Mutations in a minibinder against a Cytophagales STAS/SEC14 domain-containing protein

Target, a STAS/SEC14 domain-containing protein from Cytophagales: MRTLPSPHFLQLVYRPELGVLVGRWLQPLTTEELQTGYLAMLEAAAELQCRFWLVDGRRRTHAHSNDSRWMMEVFFPQLEPRLGGQTYLGYLFTPTHLQDLETDADLPSLSYFDGRPYQIRRFIEEQGAMQWLAHCRALQLAGAALVQG

Starting binder, 94 residues in three helices: SAYERRRRELRRAERRLAASIREVEDAFQQFLNAFEEVMGEGGKPGAIRPAVADFGAESPAEWRQQHEDFKRYMNSLLARLRERLAGIRAELRQ

Here is the predicted structure of the unmutated complex.
Amino acid sequence: MRTLPSPHFLQLVYRPELGVLVGRWLQPLTTEELQTGYLAMLEAAAELQCRFWLVDGRRRTHAHSNDSRWMMEVFFPQLEPRLGGQTYLGYLFTPTHLQDLETDADLPSLSYFDGRPYQIRRFIEEQGAMQWLAHCRALQLAGAALVQG
Amino acid sequence: SAYERRRRELRRAERRLAASIREVEDAFQQFLNAFEEVMGEGGKPGAIRPAVADFGAESPAEWRQQHEDFKRYMNSLLARLRERLAGIRAELRQ
Repeated sequence: MRTLPSPHFLQLVYRPELGVLVGRWLQPLTTEELQTGYLAMLEAAAELQCRFWLVDGRRRTHAHSNDSRWMMEVFFPQLEPRLGGQTYLGYLFTPTHLQDLETDADLPSLSYFDGRPYQIRRFIEEQGAMQWLAHCRALQLAGAALVQG
Repeated sequence: SAYERRRRELRRAERRLAASIREVEDAFQQFLNAFEEVMGEGGKPGAIRPAVADFGAESPAEWRQQHEDFKRYMNSLLARLRERLAGIRAELRQ
């Protein structure tokens, strides 16, 4: 387990035994803090060559619609070119927050992410997110080995 | 010579595939350990429902079945990879 440099509102930890980069938002965020933190996560992921992320948003107050646009139009498109493959992001939300997201007609459905070089899944508990990331990592490594061999 | 080039390519392929198999084995073991933390003797009785929903299962029994299906699938992939490695090693012995 390796703590990485990060802004004070973001805890970055790499779990080398799991192959997972863990980013925990420690407080509600301004737009600038959100963008700075996500870019720091990407720099760490690129250095580590890590495509499996846990993003803990349980302490983050919700985002302005411009934040969603920046994520969709600016940040997420950088993942595949920088990391060289499909990225998997397991997001932690509180149960109340997750329920609000499911009823928010302004947010893209999960099917919007189909066919993109990244996958996003939402979780209430960290153990479930970690199990999903381990599942994806095992499949990705086996698939790469079979194609190469 | 073409023979020497082919043998160098086989040795590289052997090393690469062996390393890949180790990586897959380690990732698969991490998945198994994570599942045991949720469902094993030390797992919390109430943690099953949220994880079940996350994997699209309708019940704890269905989630266990999906886990068993995944294990069988991963073991079959590893068997294919190990078979390929054994074939490369056999060719190198000639």

The site centred on the target helix running from Gln127 to Leu146, where small Ala134, Ala138, Ala142 and Ala145 lay among larger side chains. Binder helices 1 and 3 covered this surface, while helix 2 reached the target's neighbouring strand and loop at Arg121, Phe123 and Glu125. Every structure, gain, loss and neutral result described here was estimated by computation, not measured. Each candidate was compared with the parent sequence, meaning the best design up to that point.

R80F put an aromatic ring in place of binder Arg80, which lay against target Leu146 from helix 3. Predicted affinity was essentially unchanged, and the parent sequence was kept. Phe80 met the same leucine, which suggests that the ring offered little beyond what the nonpolar stem of arginine already supplied.

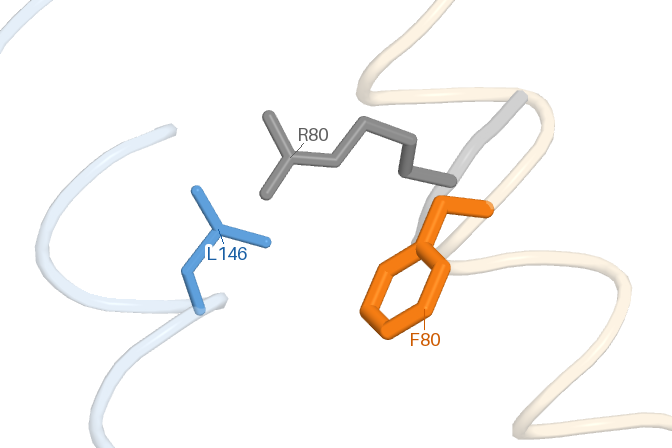
R80F beside target Leu146, with the old side chain in gray, the new one in orange and the target's residues in blue. Throughout, dashed lines are the polar contacts of just the one model drawn; the text counts only contacts that most of the models share.

M74I exchanged a flexible helix 3 methionine, in contact with target Ala138, for a branched side chain. This candidate scored below the parent sequence and was dropped. Ile74 still reached Ala138, but binder Glu23 lost touch with target Leu141. Branching close to the backbone may have altered how the helices settled on the target.

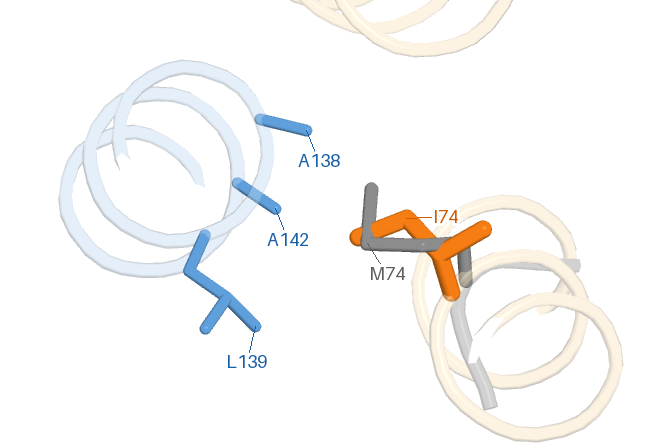
M74I with target Ala138, Leu139 and Ala142.

P50D+L77A changed binder Pro50, which touched target Glu125 from helix 2, and Leu77, which rested on target Ala142 and Leu146 from helix 3. Predicted binding was stronger, and this became the parent sequence. Asp50 had no consistent partner in this model, and Ala77 retained only Leu146. Meanwhile binder Phe70 reached target Ala138, Met74 reached target Ala142, and Gln30 hydrogen-bonded to target Arg137. A smaller residue at 77 may have let helix 3 fit more closely, although neither mutation was tested alone.

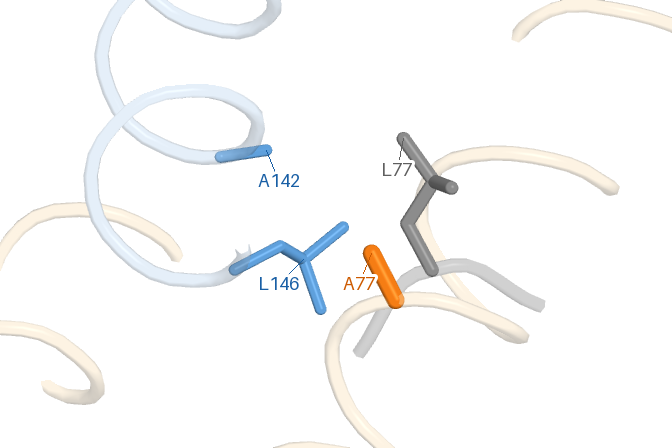
L77A with target Ala142 and Leu146.

E37A removed the charge from binder Glu37, a helix 1 residue that only grazed target Gln127. The candidate scored about level with the parent sequence and was not adopted. Ala37 made a backbone hydrogen bond to Gln127, so the glutamate side chain was probably contributing little.

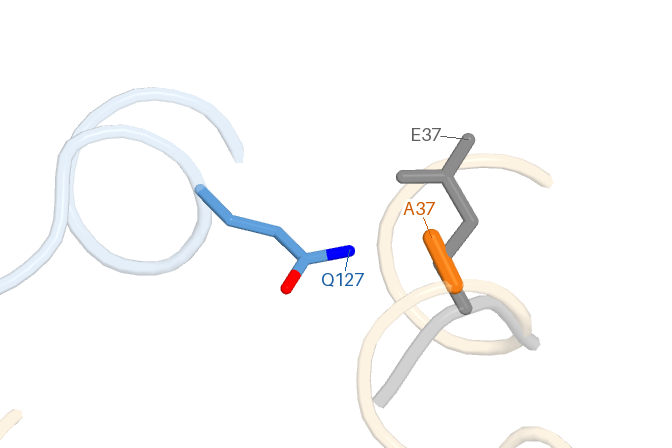
E37A beside target Gln127.

L81Y enlarged binder Leu81, which sat against target Ala145 and Leu146 from helix 3. Predicted affinity was far lower, and leucine stayed. The binder could no longer be placed reliably, leaving no contacts to interpret. Tyrosine's long, rigid ring may have been too large for the space.

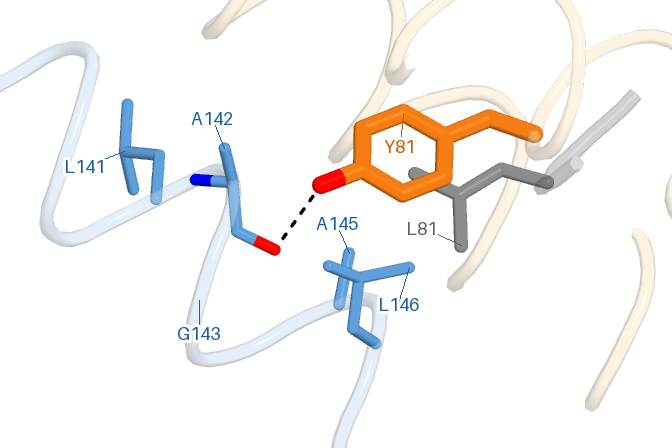
L81Y among target Leu141, Ala142, Ala145 and Leu146.

A27F introduced a ring at binder Ala27 in helix 1, whose methyl group touched target Arg137 and Ala138. It scored far below the parent sequence and was discarded. No trustworthy bound arrangement emerged. An alanine facing an alanine implies closely spaced helices, which a phenyl ring would probably force apart.

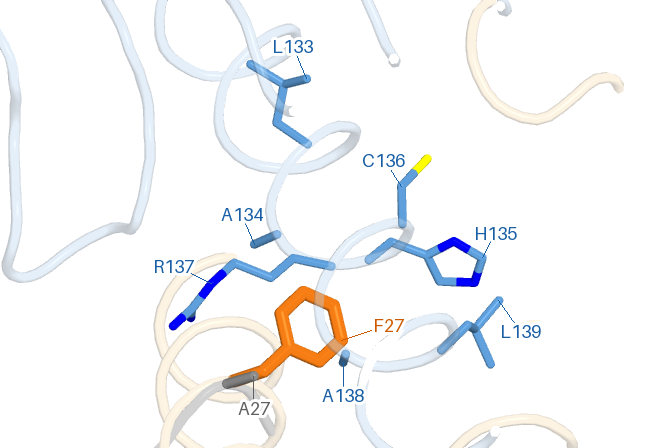
A27F laid onto the parent sequence's pose, with target Ala134, Arg137, Ala138 and their neighbours.

A27M+L81V lengthened that same binder alanine, next to target Arg137 and Ala138, and shortened the leucine lying on target Ala145 and Leu146. Predicted binding was much weaker, and neither mutation was retained. The position of the binder was uncertain. Methionine may have crowded one spot while valine underfilled the other, but their effects could not be separated.

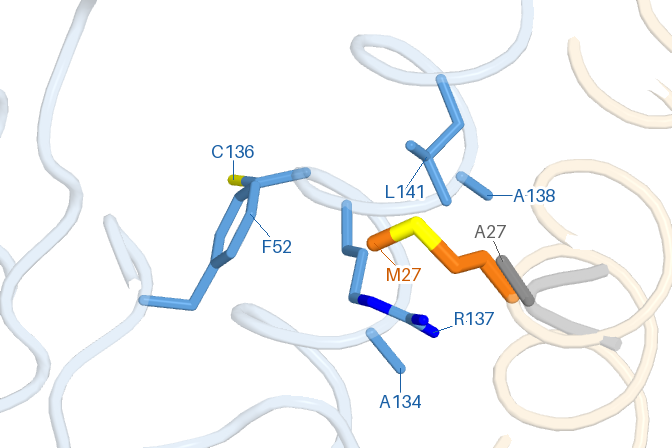
A27M laid onto the parent sequence's pose, near target Ala134, Arg137, Ala138 and Leu141.

Q30D+M39L altered two helix 1 residues: Gln30, which touched target Leu18 and hydrogen-bonded to target Arg137, and Met39, which had no regular target partner. The pair scored below the parent sequence and was set aside. Asp30 kept Leu18 and formed a salt bridge with Arg137, while Leu39 remained off the interface. Binder Phe55 and Ala77 lost target Trp132 and Leu146, respectively. The new charge pair may not have repaid the lost packing, or Leu39 may have disturbed the binder itself.

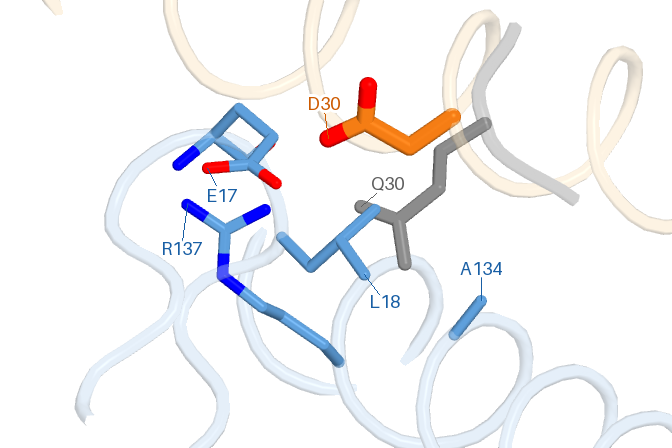
Q30D with target Glu17, Leu18, Ala134 and Arg137.

A77F+R80E added bulk at one helix 3 position and reversed the charge at another, both of which bordered target Leu146. Predicted affinity was much lower, so the parent sequence stood. Phe77 touched target Ala142 and Leu146, and Glu80 stayed on Leu146. Contacts appeared elsewhere, but the binder lost its Gln30 hydrogen bond to target Arg137, along with the packing of Phe55 on target Trp132 and Phe70 on target Ala138. The ring may have shifted the binder, although the charge reversal could also have been responsible.

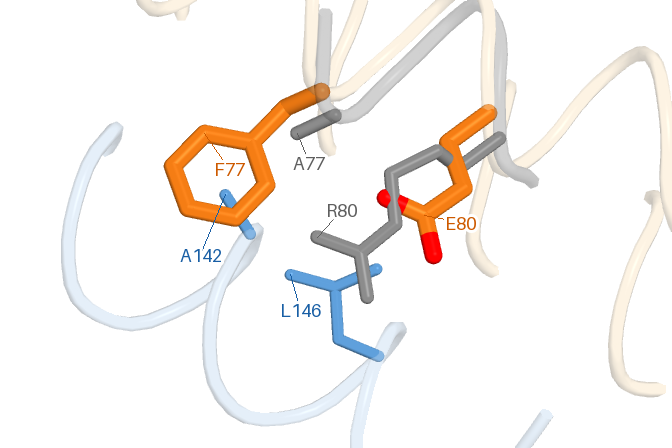
A77F+R80E with target Ala142 and Leu146.

S20F+Y73W enlarged binder Ser20, which brushed target Ala145 from helix 1, and Tyr73, which leaned on target Leu139 from helix 3. This candidate scored far below the parent sequence and went no further. Its modelled complex was too uncertain to explain the loss, though either new ring could have caused crowding.

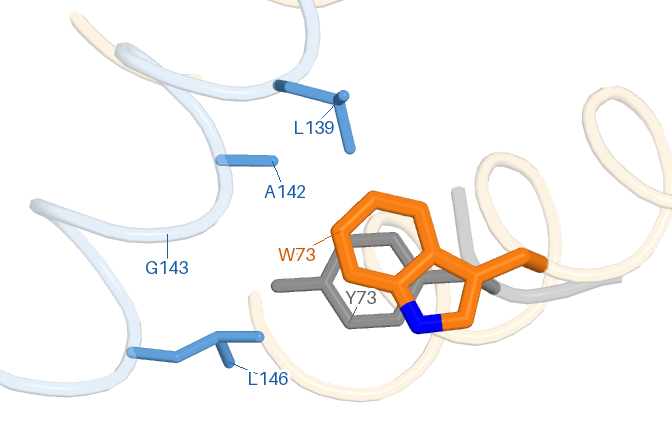
Y73W with target Leu139, Ala142, Gly143 and Leu146.

A77L+R84F restored leucine at binder position 77, beside target Leu146, and replaced Arg84, which hydrogen-bonded to the Leu146 backbone and touched target Gly149. Predicted binding was far weaker, and both helix 3 mutations were rejected. No dependable docking was found. Because the starting design had accommodated Leu77, suspicion fell more on Phe84, whose side chain cannot donate that hydrogen bond, but R84F was never isolated.

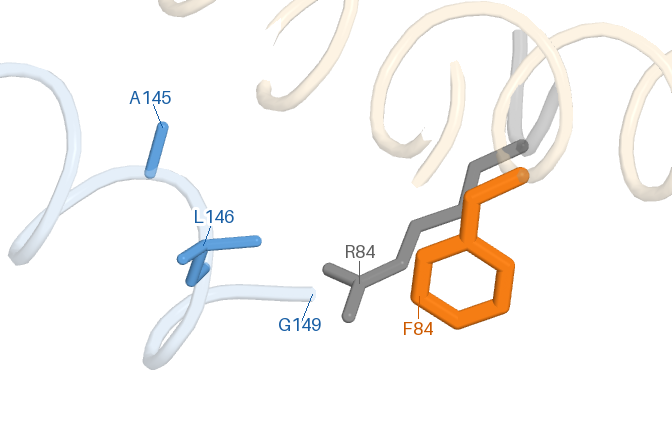
R84F with target Ala145, Leu146 and Gly149.

A27E placed a negative charge where binder Ala27 met target Arg137 and Ala138. The result was a far lower predicted affinity, and alanine was kept. The binder had no well-defined placement, so there was no evidence of a salt bridge to the arginine. Together with the phenylalanine and methionine variants, this pointed to a size limit at position 27, whatever the chemistry.

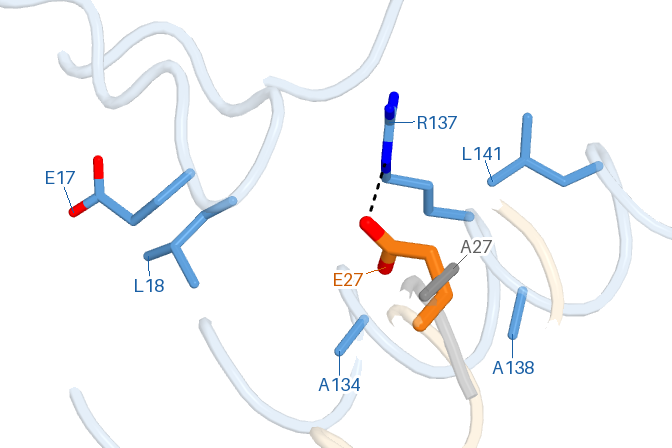
A27E near target Leu18, Arg137, Ala138 and Leu141.

W63L+F70K replaced two helix 3 aromatics. Binder Trp63 only skimmed target Gln131, whereas Phe70 covered target His135, Ala138 and Leu139. The candidate scored below the parent sequence and was not carried forward. Leu63 made no lasting target contact, and Lys70 held only Leu139. Exchanging a broad nonpolar ring for a charged chain was a plausible cause, though losing the tryptophan may also have mattered.

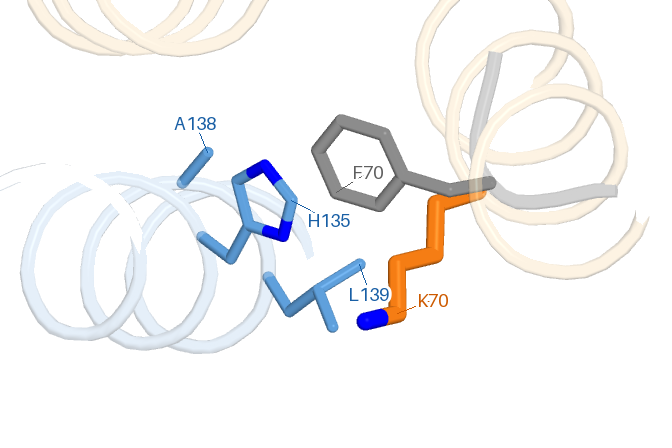
F70K with target His135, Ala138 and Leu139.

V24N substituted a polar amide for binder Val24, which nestled against target Leu141 and Ala142 from helix 1. Predicted binding was much weaker, and valine remained. The bound orientation could not be established. Asparagine is close to valine in size, so the likelier problem was burying an amide against nonpolar side chains that offered no hydrogen bonds.

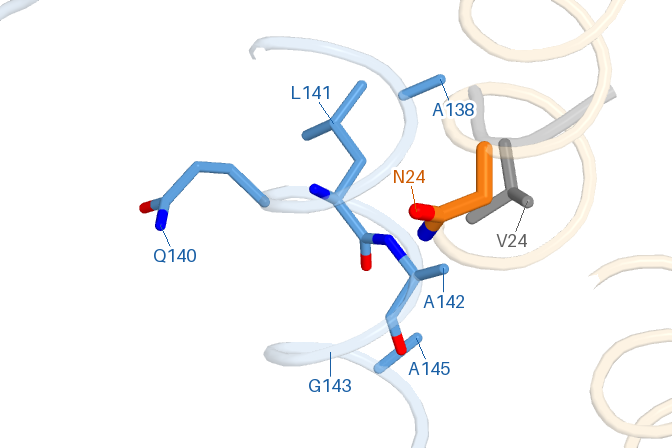
V24N laid onto the parent sequence's pose, near target Ala138, Leu141, Ala142 and Ala145.

F31Y added a hydroxyl to binder Phe31, whose ring lay on target Gln131, Ala134 and His135 from helix 1. It scored far above the parent sequence and took its place. Tyr31 stayed on Ala134 and His135. Farther along the binder, Glu37 met target Gln127, Lys44 made a backbone hydrogen bond to that glutamine, and Ala47 reached target Glu125, while the Gln30 bond to target Arg137 disappeared. No hydrogen bond from the hydroxyl to the target was seen, so the local contacts did not explain the gain; a subtle reseating of the binder is one possibility.

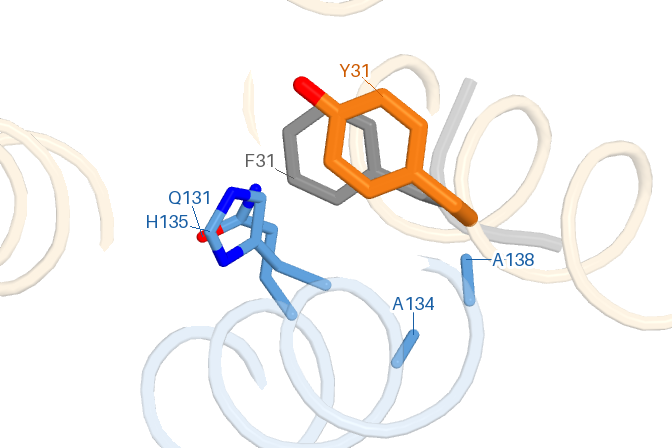
F31Y with target Gln131, Ala134, His135 and Ala138.

V24A trimmed the binder valine that contacted target Leu141 and Ala142. Predicted affinity was lower than for the new parent sequence, which was retained. Ala24 touched both residues, presumably with less surface, and the binder lost the Lys44 bond to target Gln127 and the Ala47 contact with target Glu125. Shrinking this side chain appeared less costly than making it polar.

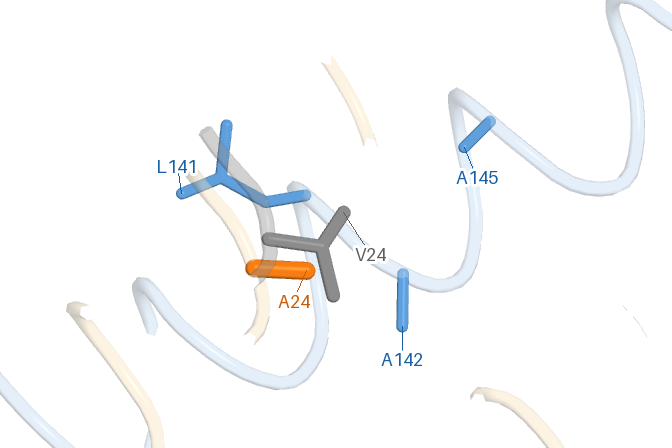
V24A with target Leu141, Ala142 and Ala145.

D54A took the carboxylate off binder Asp54 in helix 2, which in this parent sequence made only glancing contact with target Arg121. Predicted binding was stronger, and the mutation was kept. Ala54 formed a backbone hydrogen bond to Arg121 and fitted against target Arg121, Phe123 and Trp132. Despite the nearby positive charge, a methyl group probably suited this partly aromatic patch better than a strongly hydrated acid.

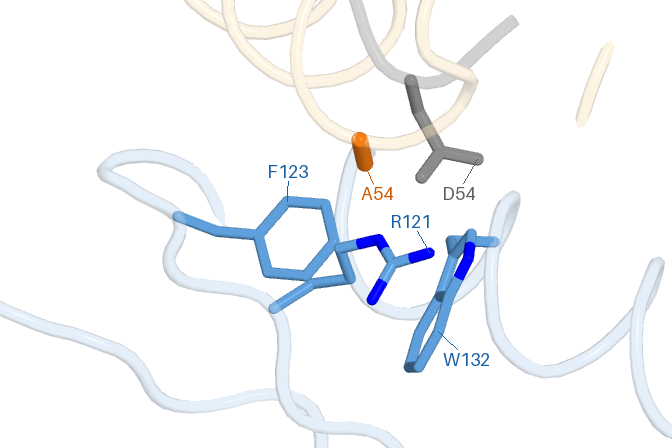
D54A with target Arg121, Phe123 and Trp132.

The best design overall carried F31Y+P50D+D54A+L77A: SAYERRRRELRRAERRLAASIREVEDAFQQYLNAFEEVMGEGGKPGAIRDAVAAFGAESPAEWRQQHEDFKRYMNSALARLRERLAGIRAELRQ

It scored far above the starting design, and its interface was predicted with confidence. In this complex binder Asp50 had found partners, lying against target Phe123 and Ile124 and hydrogen-bonding to the backbone of target Ile124 and Glu125.

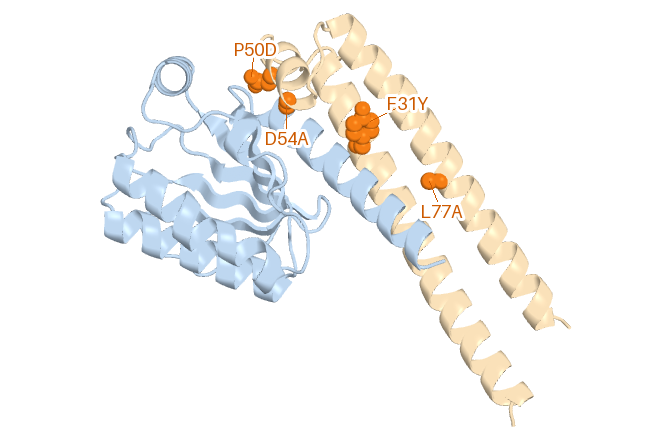
The whole final complex, with the target in pale blue, the binder in pale orange and the side chains that differ from the start as orange spheres.

The predictions favored a close, largely nonpolar fit along the target's alanine-rich helix. On binder helix 1, that meant a tiny Ala27 opposite target Ala138, a hydrophobic Val24 against target Leu141 and Ala142, and tyrosine at 31 over target Ala134 and His135. On helix 3, flexible Met74 was preferred to isoleucine and Leu81 to tyrosine, while position 80 accepted arginine or phenylalanine. On helix 2, small, uncharged Ala54 suited the patch around target Phe123 and Trp132. Support for the binder's Asp50, aromatic Phe70, small Ala77 and hydrogen-bonding Arg84 came only from paired mutations and was less certain.

The predictions disfavored larger side chains at binder position 27, a polar or smaller one at 24, and tyrosine at 81. Pairs that added bulk at 20 and 73 or at 77 also fared badly. Acidic residues near the target's arginines brought no predicted advantage at binder positions 27, 30 or 54, suggesting that shape mattered more at this site than pairing charges.